Q: The target is a DUF4154 domain-containing protein from Aeromonas.

Target sequence: MDKPPSHRLVAGILALGLTSVLPSQTQACGYDMLVGDPFALAWPGTLDIAIATAGAISAKTIDPIPALTGGEGFVRAQQWLLQLKDQLQRADQPGGFSILLVDSGLWSKMRGKEVLLLQLHSPSPTPRDRVVLVSEAGLNALLTRQISVDQALRLGVLSLPQDPDHQLGPHLRQALAPTDADSSKTG

Starting binder: DASERYRRALRRIRRQVRAYARRRGYRDPRIQPRRDGTLFVTFTDPNGNRFRLLINLRRPFVFRAV

Predicted starting complex, target first:
């Protein structure tokens, strides 16, 4: 009796084929396990990111994003994560990490050594994993260069709660910096 | 008891929201629970402008600036 978990995987139908290791989804894992404080049970600091993001949008420091739910929201989240992967791929040694999109509670993982592969709907990170927490508006702002990584950290829309070898921050700064084409503009 | 767990969760969220507001100069944070499992969290920034965050405590987890 294979659970009908795929019914509720609306947000990740296309990507779930790639992450078929997910056993079951609608159970208490992640979103539906309690009435109360999901921020306390998900990952420390995610409420701070949500508040920081609302504040940064109100201050017009970053652009709001349209609300989307279900599969359309998941497809948009996938596109942002693929853009991040592509920018990280410019570095010679990107290295893997887990990333939480705080808005939806979507865990994903960048896997690999020289070539990164995106795994959507990944399991929760382990204590050895590098971990990134970011809001969707924060990620969009980073990818479109509205803010730098340092600005995102200072605003609190991005957080690196687990970076055991201290390499995740520098890699993100390099990947999301102005490209060499921008800095090599000679004309 | 589900009722007590819920109250404890609200106290924890209120504490975190108030601590965050103090660090950033936001004032008068308010939390309004709703029957559908969402919370309206409202802040006043240092300039007196109000903004709101909608938090979904059930699923999917969603927040929105309003």
């Amino acid at each position: 009796m294979d659970k009908p978990p795929s019914h509720r995987l609306v947000a990740g139908i296309l990507a779930l084929g790639l992450t078929s290791v997910l056993p079951s989804q609608t159970q208490a894992c992640g979103y539906d396990m309690l009435v109360g404080d999901p921020f306390a049970l998900a990952w420390p600091g995610t409420l701070d990111i949500a508040i920081a993001t609302a504040g940064a949008i109100s201050a017009k420091t970053i652009d709001p994003i349209p609300a989307l739910t279900g599969g359309e929201g998941f497809v948009r989240a996938q596109q942002w994560l693929l853009q991040l992967k592509d920018q990280l791929q410019r570095a010679d040694q990107p290295g893997g990490f887990s990333i939480l999109l705080v808005d939806s509670g979507l865990w994903s993982k960048m896997r690999g050594k020289e070539v990164l592969l995106l795994q959507l709907h990944s399991p929760s990170p382990t204590p050895r994993d590098r971990v990134v927490l970011v809001s969707e508006a924060g990620l969009n702002a980073l990818l479109t260069r509205q803010i730098s990584v340092d600005q995102a950290l200072r605003l609190g829309v991005l957080s690196l709660p687990q970076d055991p070898d201290h390499q995740l921050g520098p890699h993100l700064r390099q990947a999301l910096a102005p490209t060499d084409a921008d800095s090599s503009k000679t004309g | 008891d589900a009722s007590e767990r819920y109250r404890r969760a609200l106290r924890r969220i209120r504490r975190q929201v108030r601590a965050y507001a103090r660090r950033r100069g936001y004032r008068d944070p308010r939390i309004q629970p709703r029957r559908d499992g969402t919370l309206f969290v409202t802040f006043t920034d240092p300039n007196g402008n109000r903004f709101r965050l909608l938090i979904n405590l059930r699923r999917p987890f969603v927040f929105r600036a309003v």

All structures and binding effects here are computed, not measured.

Do A9->H and F51->N make the binder bind better?

A: No, predicted binding is worse. Helix position 9 touches target D37 either way. Strand residue F51 lies against target A54, G55 and S58, whereas asparagine only hydrogen-bonds to S58, probably a poor trade for nonpolar cover. The starting design remains the incumbent.

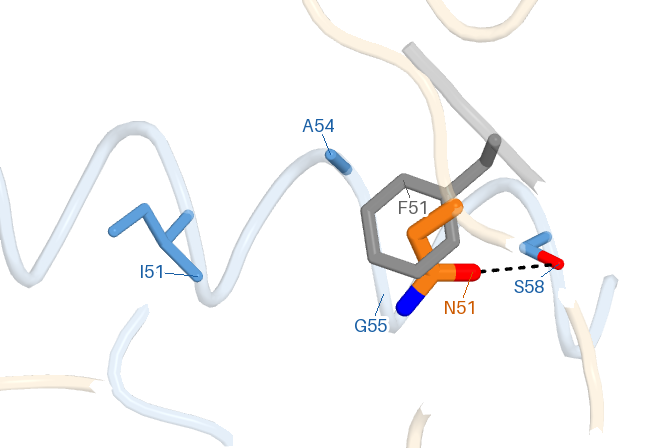
F51->N beside target I51, A54, G55 and S58, with the old side chain gray, the new one orange and target residues blue. These views use one predicted model apiece and draw its polar contacts as dashes; the text counts only contacts that most of the models share.

Q: How would binding shift with Y20->L and D45->F?

A: It is predicted to weaken. In the helix, L20 keeps tyrosine's contacts with target D48 and I51 and adds L47, while strand residue F45 newly reaches target G55. But the binder moves, and its Q16, F51 and L53 each lose a contact, perhaps outweighing those gains.

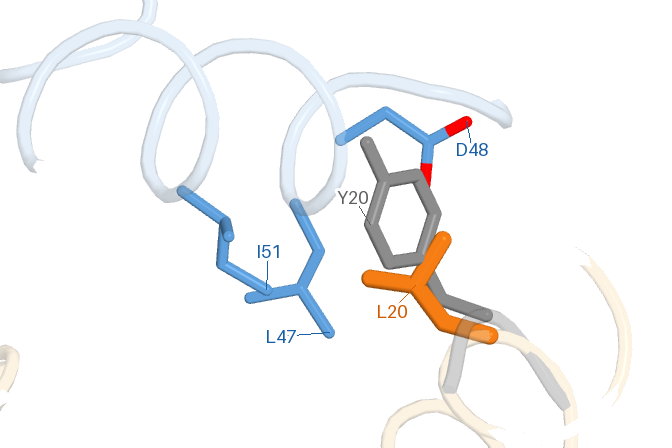
Y20->L near target L47, D48 and I51, with the old binder overlaid on the new pose.

Q: Is binding preserved, improved or reduced after I13->Y, F51->W and R59->H?

A: Greatly reduced in the prediction, with no reliable placement of the binder. In the incumbent, helix residue I13 meets target L47 and loop residue R59 meets target Y31. Larger rings at 13 and 51 might crowd the interface.

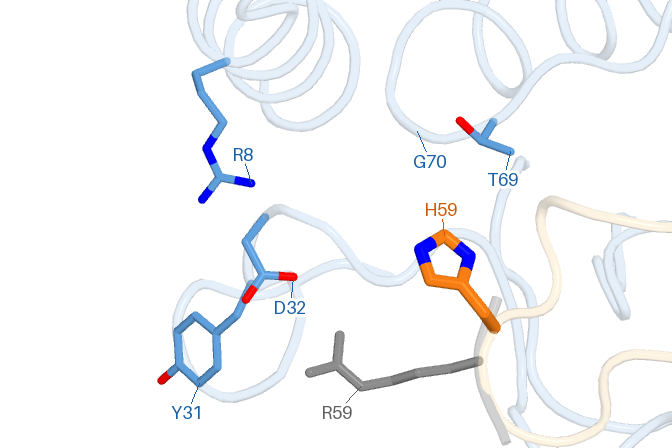
R59->H with target R8, Y31, D32, T69 and G70.

Q: Are Y6->A and A65->E positive, negative or null for affinity?

A: Negative, by the prediction. Helix position 6 has no lasting contact either way. In the last strand, A65 nestles against target A54 and I57; glutamate instead hydrogen-bonds to target S58 as the binder shifts. A charge may suit that nonpolar spot poorly.

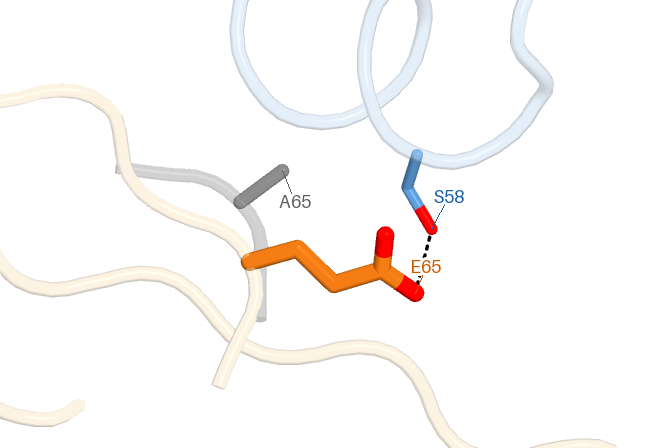
A65->E by target S58, with the old binder overlaid on the new pose.

Q: Would a mutant with Y20->I, R24->F and F43->G improve on the incumbent?

A: No, it is a predicted setback. I20 keeps target D48 and I51 and adds L47, but helix residue F24 loses arginine's faint touch on target R154 to G156. Glycine removes the strand's ring from target I51 and may also loosen the sheet.

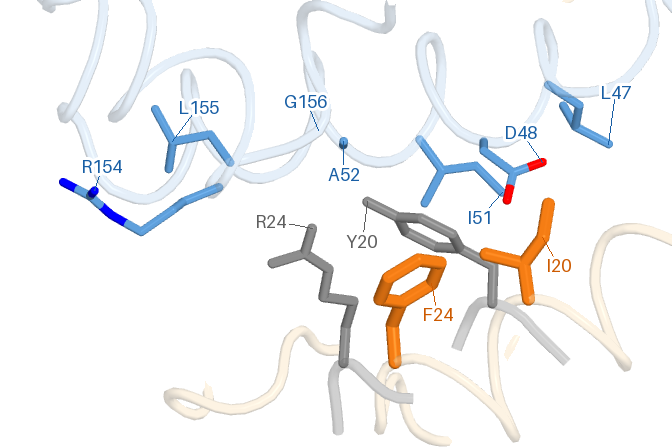
Y20->I and R24->F with target L47, D48, I51, A52 and R154 to G156.

Q: Do F51->Y, R58->K and R64->P help binding?

A: No, predicted binding falls sharply, and no dependable pose emerges. Loop residue R58 only grazes target Y31, as strand residue R64 does target A67. Proline could disrupt that strand, though tyrosine's added hydroxyl at 51 may also matter.

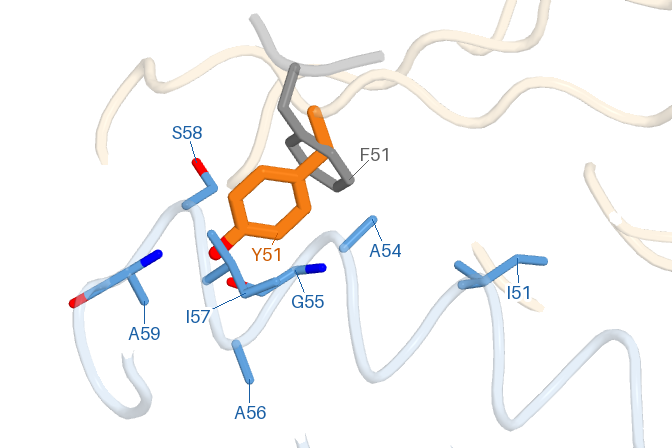
F51->Y near target I51 and A54 to A59, with the mutant overlaid on the earlier pose.

Q: What would Q16->M, V17->Y and F51->L do to binding?

A: They are expected to weaken it. Along the helix, M16 adds target F39 to its L47 contact, and Y17 rests on L47, which valine only brushed. L51 holds target A54 and G55 but loses S58, and the binder shifts. These contacts don't clearly explain the decline.

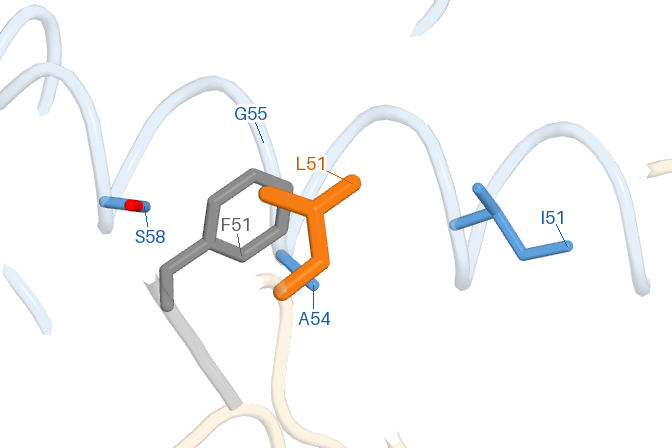
F51->L with target I51, A54, G55 and S58.

Q: Is binding preserved, improved or reduced with F51->M, N56->L and R59->K?

A: Much reduced, as modelled, and the binder's position becomes uncertain. The swaps replace the ring over target A54 and G55, a strand asparagine without steady contacts, and the arginine against target Y31. They look mild, and the cause is unclear.

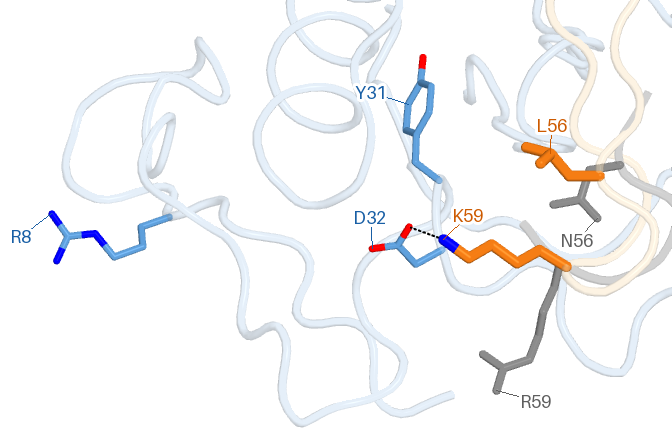
R59->K and N56->L with target R8, Y31 and D32.

Q: How do R24->F, F51->Y and F63->I rate for affinity?

A: Strongly negative in the prediction, without a trustworthy pose. In the incumbent's last strand, F63 spans target A50, T53, V102, D103 and S135. Isoleucine may not fill that space, but both accompanying swaps also appear in earlier losing mutants.

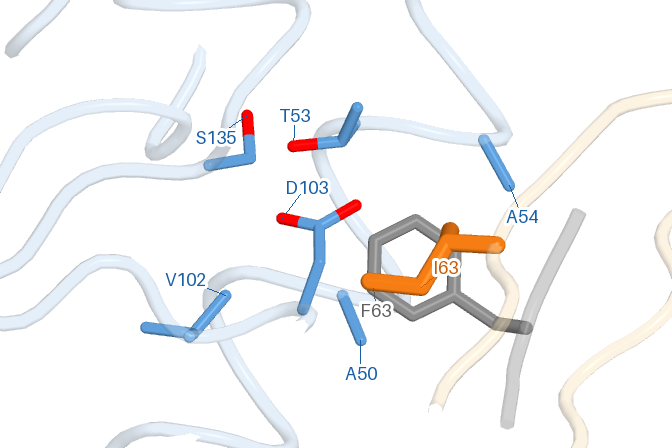
F63->I among target A50, T53, A54, V102, D103 and S135.

Q: Would adopting F43->W, L57->H and P60->D be an improvement?

A: No, a computed step back. W43 still meets target I51. In the loop, H57 adds target G36 to its P38 contact, and D60 newly reaches target T69. However, binder F61 loses target V102 and D103, and binder A65 loses target I57, which may cost more.

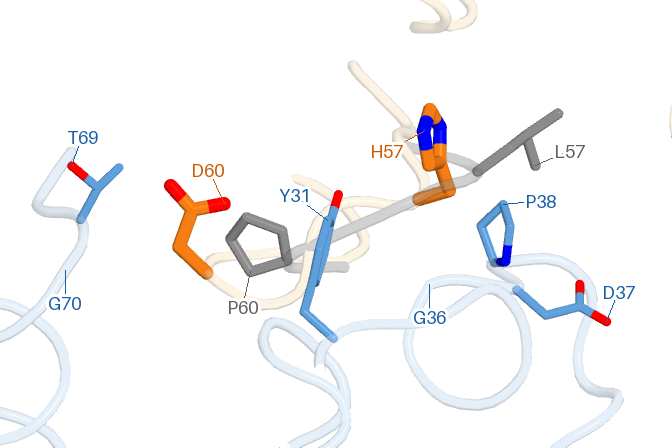
L57->H and P60->D with target Y31, G36, D37, P38, T69 and G70.

Q: Do L53->N, F63->L and R64->V give tighter binding?

A: No, it is predicted to be far weaker, with no convincing pose. Strand residue L53 covers target A50, I51 and A54, a nonpolar patch that asparagine probably suits badly. The neighboring strand also loses its ring at 63, so the blame cannot be assigned.

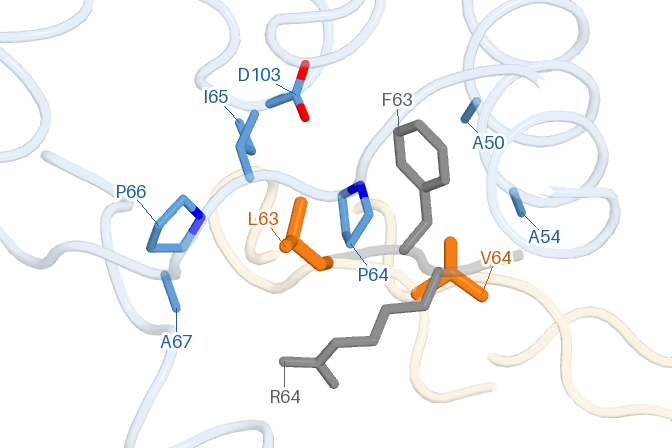
F63->L and R64->V with target A50, A54, P64 to A67 and D103.

Q: How would binding respond to R59->N and F61->D?

A: The prediction is that it weakens. Loop residue F61 touches target P38 and V102 to S104, with a backbone hydrogen bond to S104. Aspartate hardly reaches D103 and S104, and may be repelled by the former. N59 loses target Y31, and the binder moves.

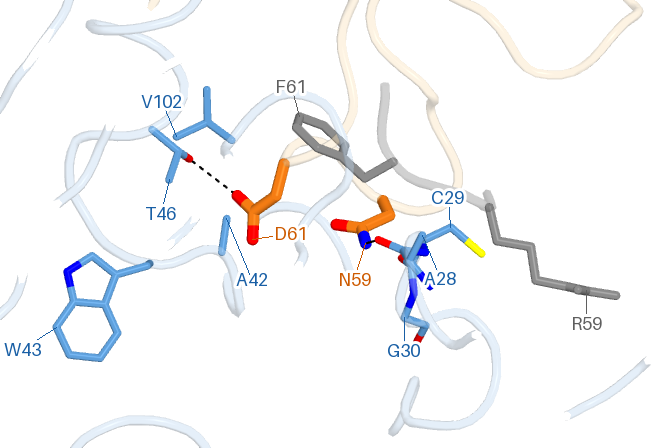
F61->D and R59->N near target A28 to G30, A42, W43, T46 and V102, with the old binder overlaid on the new pose.

Q: Is binding preserved, improved or reduced following R5->M and R12->E?

A: Improved, in the prediction, and this mutant becomes the incumbent. Helix position 5 gains a nonpolar contact with target L18. E12 gives up arginine's salt bridge to target D37 and its contact with A40, and the binder repositions. The methionine contact or lower positive charge might help, but neither swap is isolated.

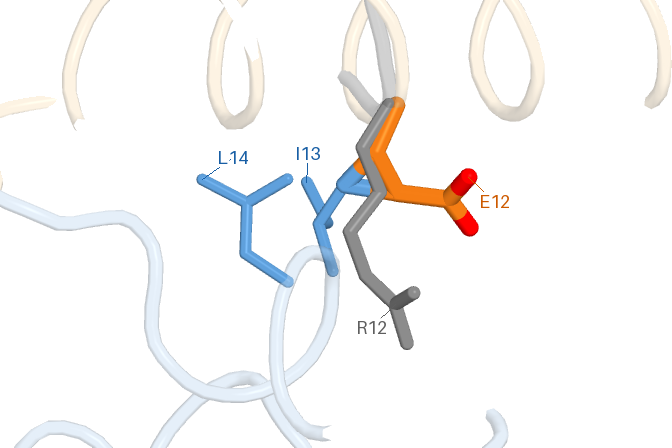
R12->E with target I13 and L14, with the old binder overlaid on the new pose.

Q: Are M5->Y, E12->R and R58->M positive, negative or null?

A: Negative for predicted affinity. Y5 loses target L18, loop residue M58 gains target V35, and the pose changes. R12 restores the salt bridge to target D37, which apparently cannot make up for the rest.

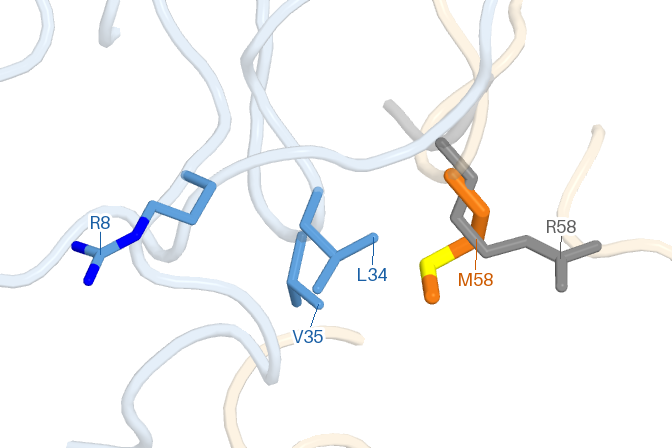
R58->M with target R8, L34 and V35.

Q: Would F43->L, F61->V and F63->Y beat the incumbent?

A: Yes, a predicted improvement, and all three are carried forward. L43 retains target I51. F61 by now only skims target D103, whereas V61 settles against target L41 in a shifted pose. Y63 keeps a ring on target A50, V102 and D103, though it loses T53 and a backbone bond to D103. The refitted loop may contribute.

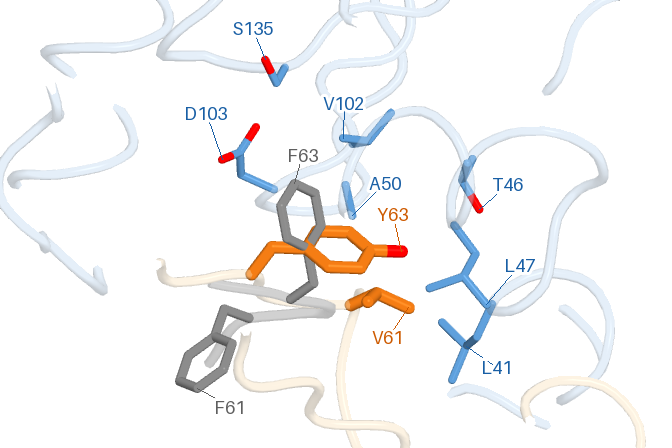
F63->Y and F61->V with target L41, T46, L47, A50, V102, D103 and S135.

Q: Do Y20->F, F51->V and P60->G make it bind better?

A: Yes, predicted binding rises, giving a new incumbent. F20 keeps target D48, I51 and A52. V51 holds target A54 and G55 but releases I51 and S58, and G60 loses proline's contact with target M33. As the binder shifts, its V17 reaches target I51 and its R50 backbone hydrogen-bonds to target S58, possibly repaying those losses.

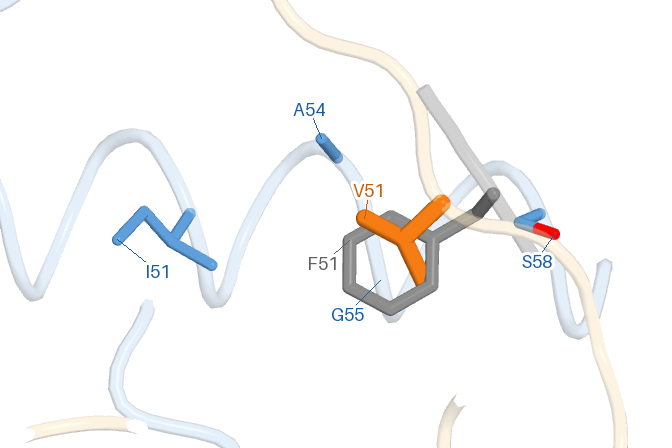
F51->V with target I51, A54, G55 and S58.

Q: How would binding change with I13->V, F20->G and A65->L?

A: It is predicted to weaken greatly. V13 loses target L41 and nearly loses L47, while G20 strips the ring from target D48, I51 and A52. L65 trades target A54 for A50 and T53 as the binder moves. Thinner helix packing is a plausible cause, and glycine may also destabilize the helix.

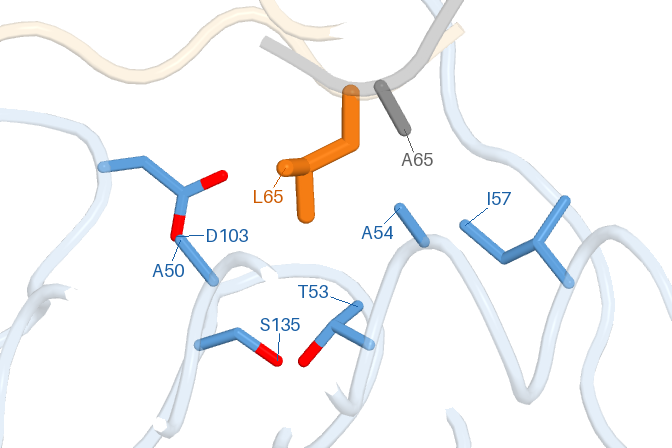
A65->L with target A50, T53, A54, I57, D103 and S135.

Q: Is binding preserved, improved or reduced with A9->Q, R59->G and V62->T?

A: Preserved, as computed, so the incumbent stays. Positions 9 and 59 are marginal contacts before and after. Strand residue T62 gains hydrogen bonds to the backbone of target V102 and D103. Binder Y63 gains target T53 and a different bond to D103, but loses L47 and its backbone bond to D103, so the changes may cancel.

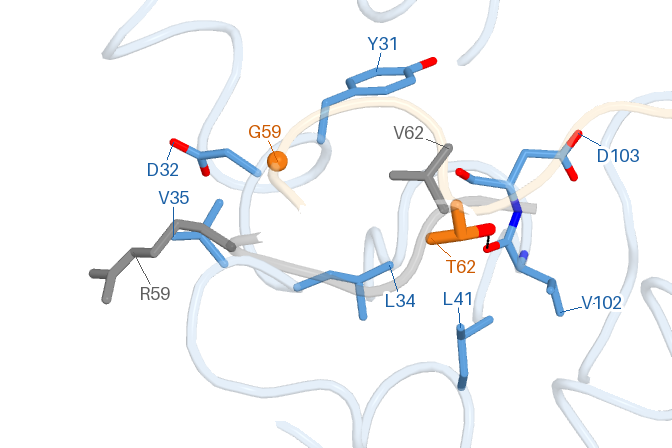
V62->T and R59->G with target Y31, D32, L34, V35, L41, V102 and D103.

Q: Which design is best overall?

A: The one carrying R5->M, R12->E, Y20->F, F43->L, F51->V, P60->G, F61->V and F63->Y. It is predicted to bind far better than the start, with a confidently modelled interface.

Final binder: DASEMYRRALREIRRQVRAFARRRGYRDPRIQPRRDGTLFVTLTDPNGNRVRLLINLRRGVVYRAV

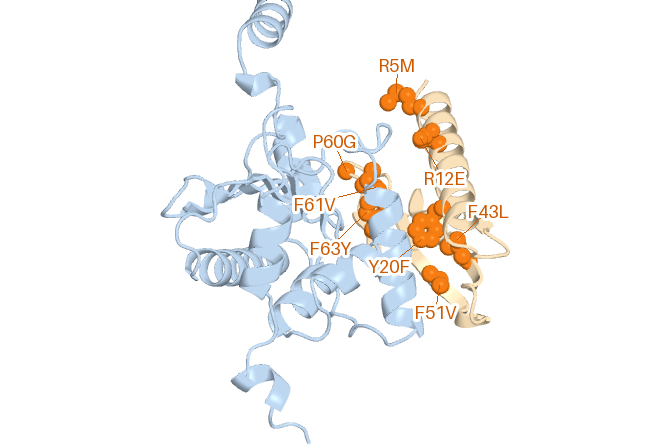
The final complex, with the target pale blue, the binder pale orange and side chains that differ from the start as orange spheres.

Q: What does this target want from a binder?

A: The predictions favor nonpolar cover of the target helix from L47 to G55. The binder's helix supplies aliphatic I13 and V17 and aromatic F20, while its sheet supplies L43, V51, L53 and a small A65. They also favor a ring at binder 63, where tyrosine lies against target A50 and V102, hydrogen-bonds to T46 and pairs its backbone with D103. Compact, nonpolar V61 ends up against target P38.

Polar contacts border this core: binder R23 forms a salt bridge with target D48, R24 bonds to the backbone of target R154 and L155, and R50's backbone bonds to target S58. The salt bridge to target D37 appears dispensable.

Because swaps come in groups, the cautions are inferences. The predictions argue against glycine at binder 20 or 43, asparagine at 51 or 53, larger rings at 51, acidic residues at 61 or 65, aliphatic replacements at 63, and proline at 64.